The target was a bacterial four-helix bundle protein.

Target sequence: MDKRTFSFESLDAYRVARRLVCEVYELQKRFPVEERYALCDQIRRAVISVTSNIAEGSGRKSYKEKIHFIEISFGSLTETFSQLINAQDLGYLSENDVENIRPLFNHVAALLSNLKKRYERESSKP

Starting antibody Fv, numbered sequentially along each chain: VH: EVQLVESGGGLVQPGGSLRLSCAASGFKRKVARYHWVRQAPGKGLEWVAAIMTARDLTYYADSVKGRFTISADTSKNTAYLQMNSLRAEDTAVYYCSRIESGPGLDVWGQGTLVTVSS VL: DIQMTQSPSSLSASVGDRVTITCRASQDIDDYLAWYQQKPGKAPKLLIYSATSLQSGVPSRFSGSRSGTDFTLTISSLQPEDFATYYCQQNYSRPSTFGQGTKVEIK

Computed backbone of the complex, before any changes:
Amino acid sequence: MDKRTFSFESLDAYRVARRLVCEVYELQKRFPVEERYALCDQIRRAVISVTSNIAEGSGRKSYKEKIHFIEISFGSLTETFSQLINAQDLGYLSENDVENIRPLFNHVAALLSNLKKRYERESSKP
Amino acid sequence: EVQLVESGGGLVQPGGSLRLSCAASGFKRKVARYHWVRQAPGKGLEWVAAIMTARDLTYYADSVKGRFTISADTSKNTAYLQMNSLRAEDTAVYYCSRIESGPGLDVWGQGTLVTVSS
Amino acid sequence: DIQMTQSPSSLSASVGDRVTITCRASQDIDDYLAWYQQKPGKAPKLLIYSATSLQSGVPSRFSGSRSGTDFTLTISSLQPEDFATYYCQQNYSRPSTFGQGTKVEIK
């Protein structure tokens, strides 16, 4: 068996958020070249922050800090989706493009919420 | 159903002018990316001009720069190509395309023929 | 300007054959390449965008690939309705440019 993995690698929120990163990277390829260093850069940074903050929180000692990083991750998730709506409004994506990925965003949101609740329960244990 | 209809083509003498129209229908959004692409008889496709209305950006092929002007009236869902100082080599079928989604030219009209001849 | 060089300029093939068409860019264009099909007397039809992505409603026998500045359109099993001329287009730089086209004839 493999030697050592980081604890965040087995988190459901992390695994599904990794899929979200891949899907968003595919969608931003549809943006015109004029957005390469504008909307494309911004949306890539936002979606990468979803996974990065889950991993960061997993390495923190206090549950207060763990919860804080999950809240930042959730904020990055909503920022990413807001930028997809911007892309739709600018004519880069269709309504179907955005609606097809919405269930994955909702799934990550639910998993982030569950992970936060888990940390909250664990923080109250003596 | 989305649809594009080009009009305004015809026979014109060298040095003359024509204005092409591209009327769009069935599109949900007012912002648009329009392209004009032409095809000379028996030849391949040549990109001519583009407008991104959300960004107020226009672009032209070198062969038409200074002679052609692309514009759009978003309230009428119509793009235009004003062609001045026409030459025999401008003879082609002119297609309009409006991008519904993504970076490719996904919606096309049927084209309008422009013939520049004495 | 970015030049797009297509090859071959024409080919003949039988129904069921695997057909490949290549397009080479004169400089790096990232994935900003599209493939179109055009039948006589008709407007072009978008097949592939962003080098490898299949447009909605296009049969899965069509695929695109990229290796550096070389791009390939593949038809895995040629059908009678695939008789057409195929064009690549770069959308990396303005002015945008098309390849010269590849005519596919059914034997």

All structures and outcomes described here were predicted by computation, and none was measured in an experiment.

## Step 1

The first mutations were heavy-chain Arg55Thr and light-chain Ser53Asn/Arg94Tyr. The arginines had formed salt bridges with target Glu35 and Glu34, respectively, while the serine had grazed target Glu26.

Predicted affinity fell, so the starting antibody remained the working design. The variant could not be placed reliably on the target, but removing two positive charges opposite an acidic patch was a plausible cause.

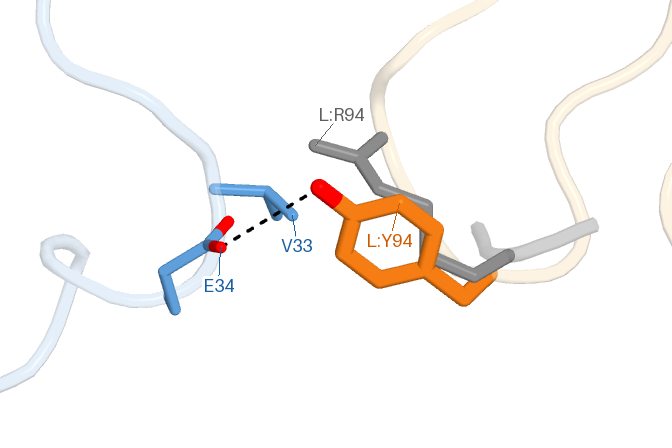
Light-chain Arg94Tyr beside target Val33 and Glu34, with the old side chain gray, the new one orange and target residues blue. Dashes in these pictures mark polar contacts in a single prediction; the text counts only contacts that most of the models share.

## Step 2

Heavy-chain Arg29Gln was paired with light-chain Tyr49Trp. The CDR-H1 arginine had rested against target Gly91, and the framework tyrosine had lain against target Arg30 and hydrogen-bonded to it.

The pair was superior by the score and entered the working design. The glutamine hydrogen-bonded to the backbone of target Gln88 and Leu93, the tryptophan covered target Lys29 and Arg30, and heavy-chain Ala54 met target Leu90. Either the backbone bonds or the broader ring could have supplied the gain.

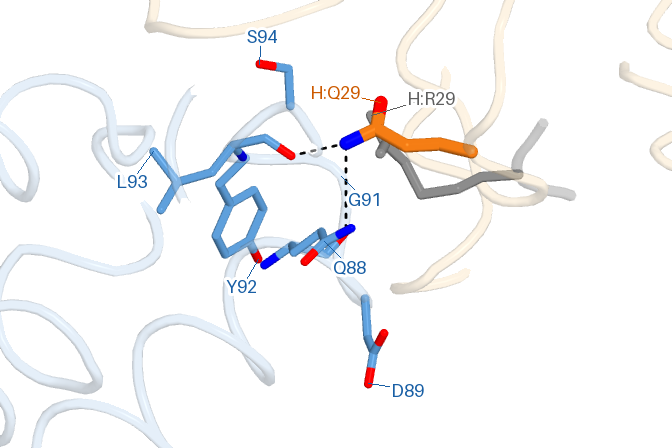
Heavy-chain Arg29Gln near target Gln88, Gly91 and Leu93.

## Step 3

Heavy-chain Arg33Lys came with light-chain Tyr32Phe/Asn91Phe. The arginine had hydrogen-bonded to the backbone of target Gly91 and leaned on target Tyr92. Both light-chain residues had touched target Val33, the asparagine only faintly.

Predicted affinity fell sharply, and the mutations were discarded. Light-chain Phe32 contacted target Pro32, Val33 and Arg36, but the lysine scarcely reached the arginine's partners, and heavy-chain Arg55 lost its salt bridge to target Glu35. These heavy-chain losses may have outweighed the added packing.

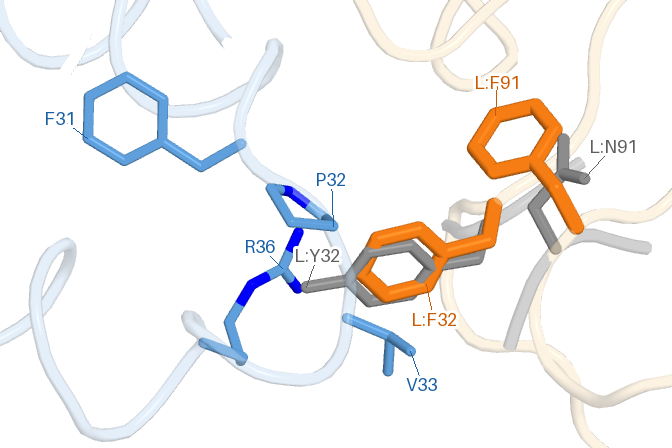
Light-chain Tyr32Phe/Asn91Phe with target Pro32, Val33 and Arg36.

## Step 4

Heavy-chain Gln29Met/Ser101Thr replaced two hydrogen-bonding residues. The glutamine had engaged the backbone of target Gln88 and Leu93, and the CDR-H3 serine had engaged target Arg30 and Asp97.

The pair was predicted to be tolerated, with no clear gain, and was not kept. Methionine lay against target Gln88 and Asp89, while threonine retained the bond to target Asp97. New packing perhaps offset the lost hydrogen bonds.

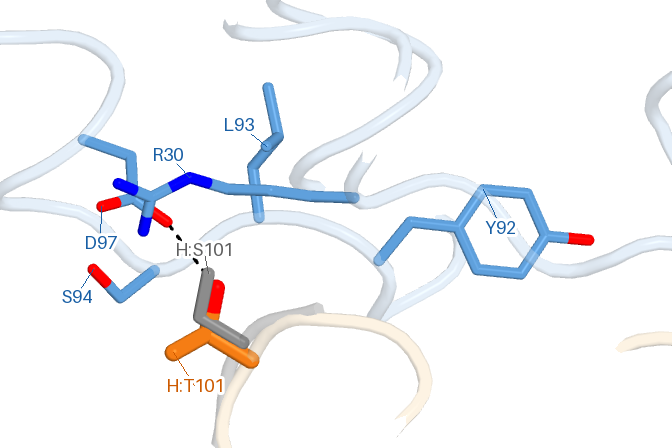
Heavy-chain Ser101Thr near target Arg30, Ser94 and Asp97.

## Step 5

Heavy-chain Leu57Met/Tyr59Leu altered CDR-H2, where the leucine had brushed target Glu34 and the tyrosine had hydrogen-bonded to it.

This variant was inferior by the score and was dropped. Neither new residue held a steady target contact. Leucine has no hydroxyl to offer a carboxylate, which probably contributed.

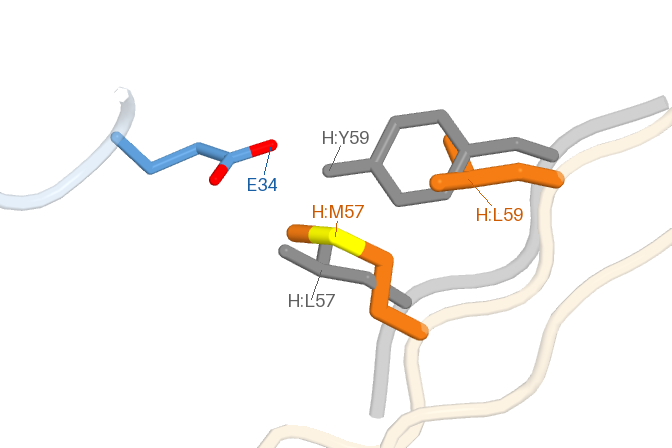
Heavy-chain Leu57Met/Tyr59Leu beside target Glu34.

## Step 6

Next came light-chain Tyr32Arg/Trp49Tyr/Ser96Ala. The tyrosine had touched target Val33 and the tryptophan target Lys29 and Arg30, whereas the serine had no stable partner on the target.

The combination was predicted to be damaging, and the working design stood. The arginine hydrogen-bonded to the backbone of target Phe31, and the restored tyrosine to target Arg30. However, the tryptophan's packing disappeared, as did the salt bridge from light-chain Asp30 to target Arg36, and either loss could have mattered.

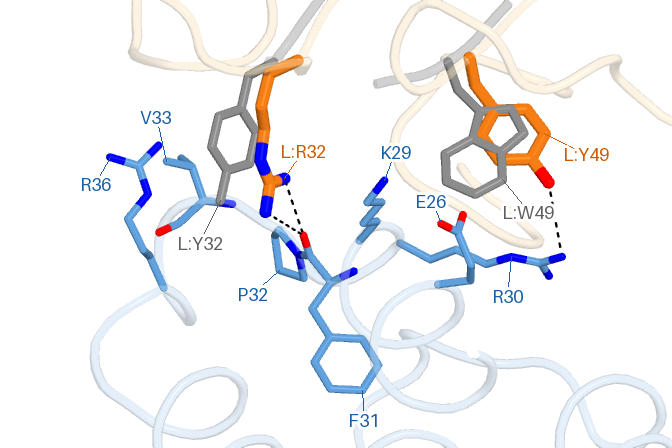
Light-chain Tyr32Arg/Trp49Tyr with target Lys29, Arg30, Phe31 and Arg36.

## Step 7

Light-chain Asp30Leu/Tyr32Gln/Ser50Ala changed residues that had supplied, in order, a salt bridge to target Arg36, packing against target Val33 and a hydrogen bond to the backbone of target Lys29.

Predicted affinity fell, and nothing was carried forward. Leucine and glutamine only skimmed target Arg36, and alanine made no lasting contact. Gains elsewhere apparently could not replace all three interactions.

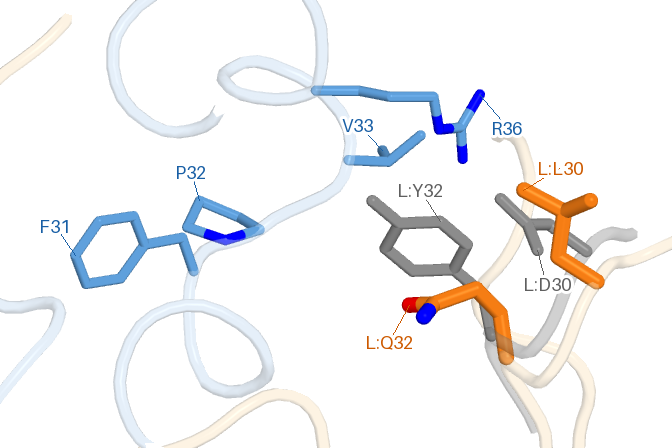
Light-chain Asp30Leu/Tyr32Gln near target Val33 and Arg36.

## Step 8

Heavy-chain Ala54Ser accompanied light-chain Asn91Arg. The alanine had sat against target Leu90, and the asparagine had just reached target Val33.

By the score the result was inferior, so it was set aside. Both new residues made only marginal contact with those partners. A polar serine may have suited the leucine surface less well, or the bulky, charged arginine may have fitted poorly.

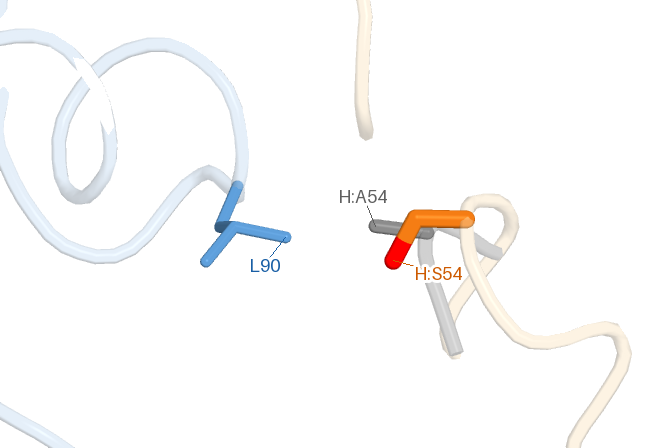
Heavy-chain Ala54Ser beside target Leu90.

## Step 9

Heavy-chain Tyr59His and light-chain Tyr32Trp exchanged two aromatic rings. The first had hydrogen-bonded to target Glu34, and the second had rested on target Val33.

The exchange was predicted to be damaging and was not adopted. Histidine kept the hydrogen bond, and tryptophan spread across target Phe31, Pro32 and Val33. Light-chain Asp30 lost its salt bridge to target Arg36, suggesting that the wider packing came at a neighbor's expense.

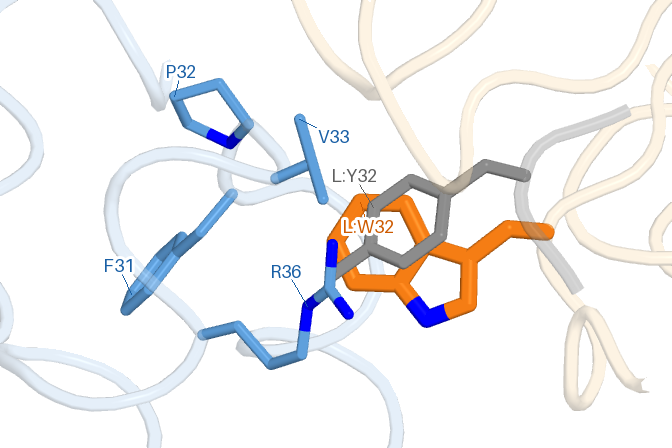
Light-chain Tyr32Trp with target Phe31, Pro32, Val33 and Arg36.

## Step 10

Heavy-chain Val31Leu/Arg55Ile was combined with light-chain Tyr32Phe. The valine had contacted target Leu90, the arginine had paired with target Glu35, and the tyrosine had touched target Val33.

Predicted affinity fell, leaving the working design unchanged. Leucine and phenylalanine preserved the packing, and isoleucine lay against target Glu34. The likely costs were the missing salt bridge to target Glu35 and another lost between heavy-chain Lys28 and target Glu95.

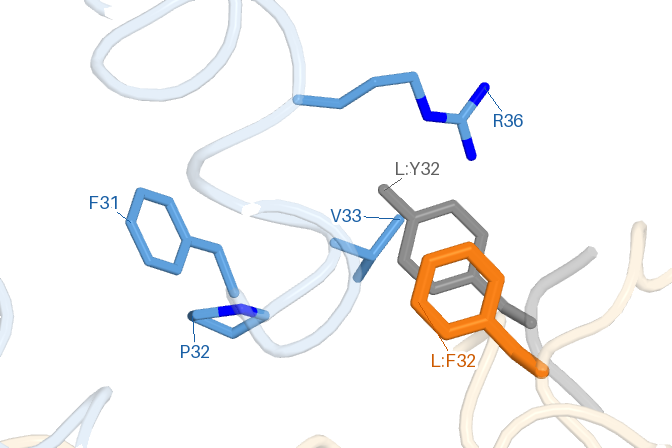
Light-chain Tyr32Phe near target Val33 and Arg36.

## Step 11

This step joined heavy-chain Gln29Asn/Ser101Pro to light-chain Tyr32Trp. The glutamine had hydrogen-bonded to target Gln88 and Leu93, and the serine to target Arg30 and Asp97, while the tyrosine had met target Val33.

The variant, inferior by the score, was rejected. Proline contacted target Leu93 and Ser94, and tryptophan target Pro32 and Val33, but asparagine found no steady partner. Its shorter reach and proline's lack of a hydrogen-bond donor were possible reasons.

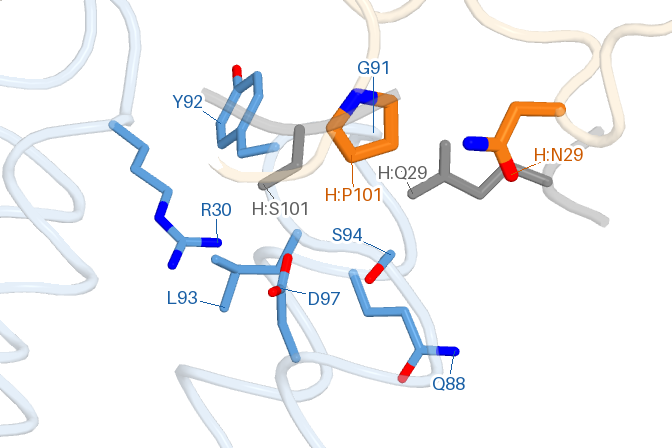
Heavy-chain Gln29Asn/Ser101Pro with target Arg30, Gln88, Leu93 and Asp97.

## Step 12

Heavy-chain Tyr59Ala was tried with light-chain Ser50Asp/Tyr92Pro. The old residues had hydrogen-bonded to target Glu34, the Lys29 backbone and Arg36, respectively, and the light-chain tyrosine had also leaned on target Val33.

These mutations were predicted to be severely damaging and were discarded. No dependable model of the complex emerged, so contacts could not explain the result. Removing two rings and constraining CDR-L3 with proline may both have hurt.

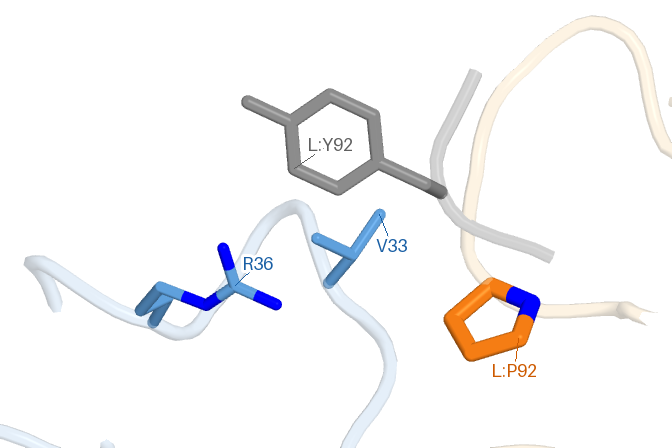
Light-chain Tyr92Pro beside target Val33 and Arg36.

## Step 13

Heavy-chain Arg33Leu and light-chain Asp30Ala each removed a charge. The arginine had bonded to the backbone of target Gly91 and touched target Tyr92, and the aspartate had formed a salt bridge with target Arg36.

Predicted affinity rose, and both joined the working design. Leucine nestled against target Gly91 and Tyr92, heavy-chain Glu100 gained a backbone hydrogen bond with target Ser94, and alanine hardly reached target Arg36. A nonpolar side chain may have suited the aromatic patch better than arginine or lysine, which are costly to strip of water. The salt bridge appeared dispensable here, a caution against blaming earlier declines on its loss alone.

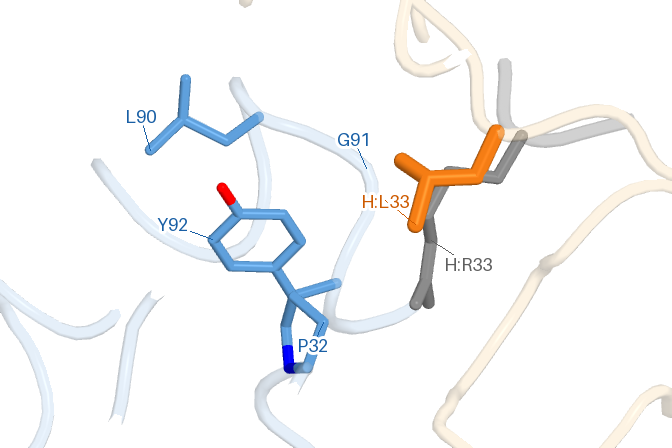
Heavy-chain Arg33Leu with target Pro32, Gly91 and Tyr92.

## Step 14

Heavy-chain Leu33Arg and light-chain Trp49Tyr restored two starting residues. The leucine had contacted target Gly91 and Tyr92, and the tryptophan target Lys29 and Arg30.

The reversion was inferior by the score and was not retained. Hydrogen bonds to target Gly91 and Arg30 returned, but heavy-chain Glu100 lost its bond to target Ser94. This suggested that hydrophobic packing was preferable at one or both positions.

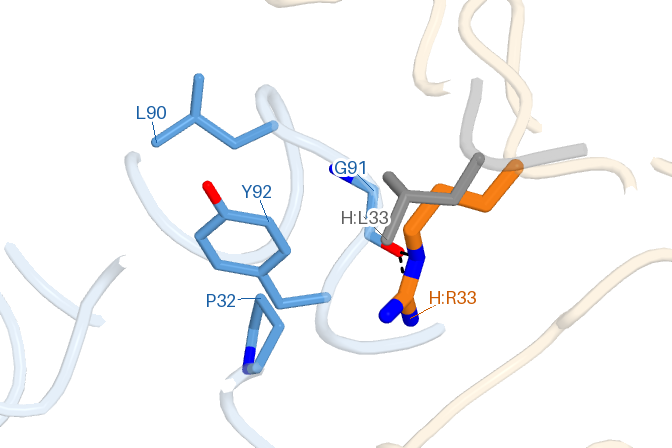
Heavy-chain Leu33Arg with target Pro32, Gly91 and Tyr92.

## Step 15

Light-chain Tyr32Arg/Asn91Asp/Tyr92Asp changed three residues around target Val33. Both tyrosines had pressed against it, and the asparagine had grazed it.

The trio was predicted to be advantageous and was adopted. The arginine hydrogen-bonded to the backbone of target Phe31 and lay along target Pro32 and Val33, close to the like charge of target Arg36. Light-chain Asp92 formed a salt bridge with that target arginine, while light-chain Asp91 made little contact. The aspartates may have balanced the neighboring positive charges, help that was absent in step 6, although no mutation was tested alone.

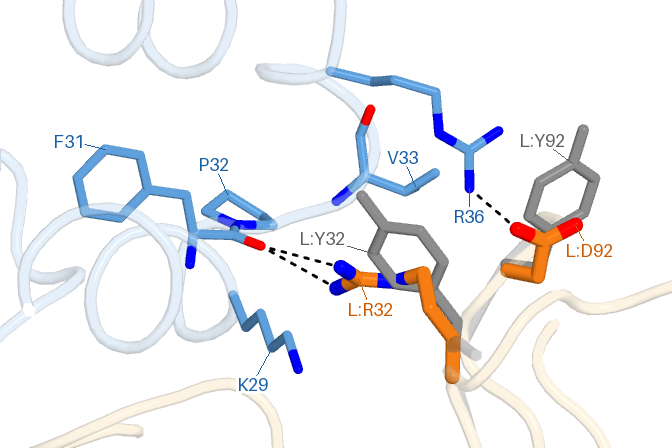
Light-chain Tyr32Arg/Tyr92Asp with target Phe31, Pro32, Val33 and Arg36.

## The resulting design

The best design overall was: VH: EVQLVESGGGLVQPGGSLRLSCAASGFKQKVALYHWVRQAPGKGLEWVAAIMTARDLTYYADSVKGRFTISADTSKNTAYLQMNSLRAEDTAVYYCSRIESGPGLDVWGQGTLVTVSS VL: DIQMTQSPSSLSASVGDRVTITCRASQDIADRLAWYQQKPGKAPKLLIWSATSLQSGVPSRFSGSRSGTDFTLTISSLQPEDFATYYCQQDDSRPSTFGQGTKVEIK

It carried heavy-chain Arg29Gln/Arg33Leu and light-chain Asp30Ala/Tyr32Arg/Tyr49Trp/Asn91Asp/Tyr92Asp. It was far superior to the start by the score, and its interface was modelled with confidence.

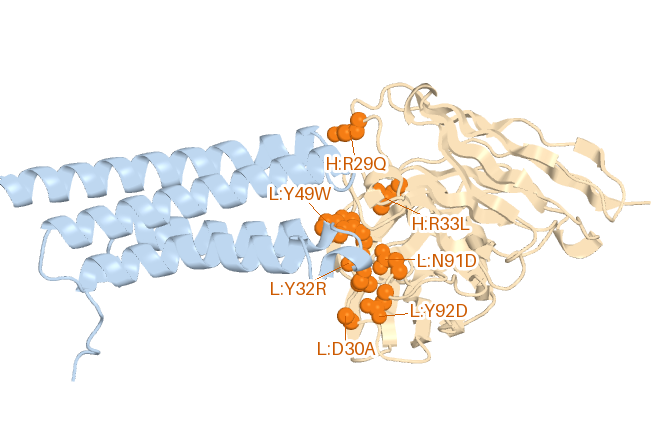
The final complex, with the target pale blue, the binder pale orange and side chains that differ from the start as orange spheres.

## What the predictions favored

The predictions favored matching the target's charges: heavy-chain Lys28 with target Glu95, heavy-chain Arg55 with target Glu35, light-chain Arg94 with target Glu34, and light-chain Asp92 with target Arg36. Light-chain Arg32 was favored in the company of the two new aspartates.

They also favored hydrophobic side chains at heavy-chain Val31, against target Leu90, at heavy-chain Leu33 and Met52, around target Pro32, and at light-chain Trp49, across target Lys29 and Arg30. Hydrogen bonds tied heavy-chain Tyr59 to target Glu34, heavy-chain Ser101 to target Arg30 and Asp97, and the CDR-H3 backbone to target Tyr92 and Ser94. Heavy-chain position 29 seemed to suit a neutral residue with the reach of glutamine or methionine.

Because mutations always came in groups, the warnings remained tentative. The predictions argued against removing the arginines facing target Glu34 and Glu35, replacing heavy-chain Tyr59, placing lysine at heavy-chain position 33, merely swapping rings at light-chain position 32, or introducing proline at heavy-chain position 101 or light-chain position 92.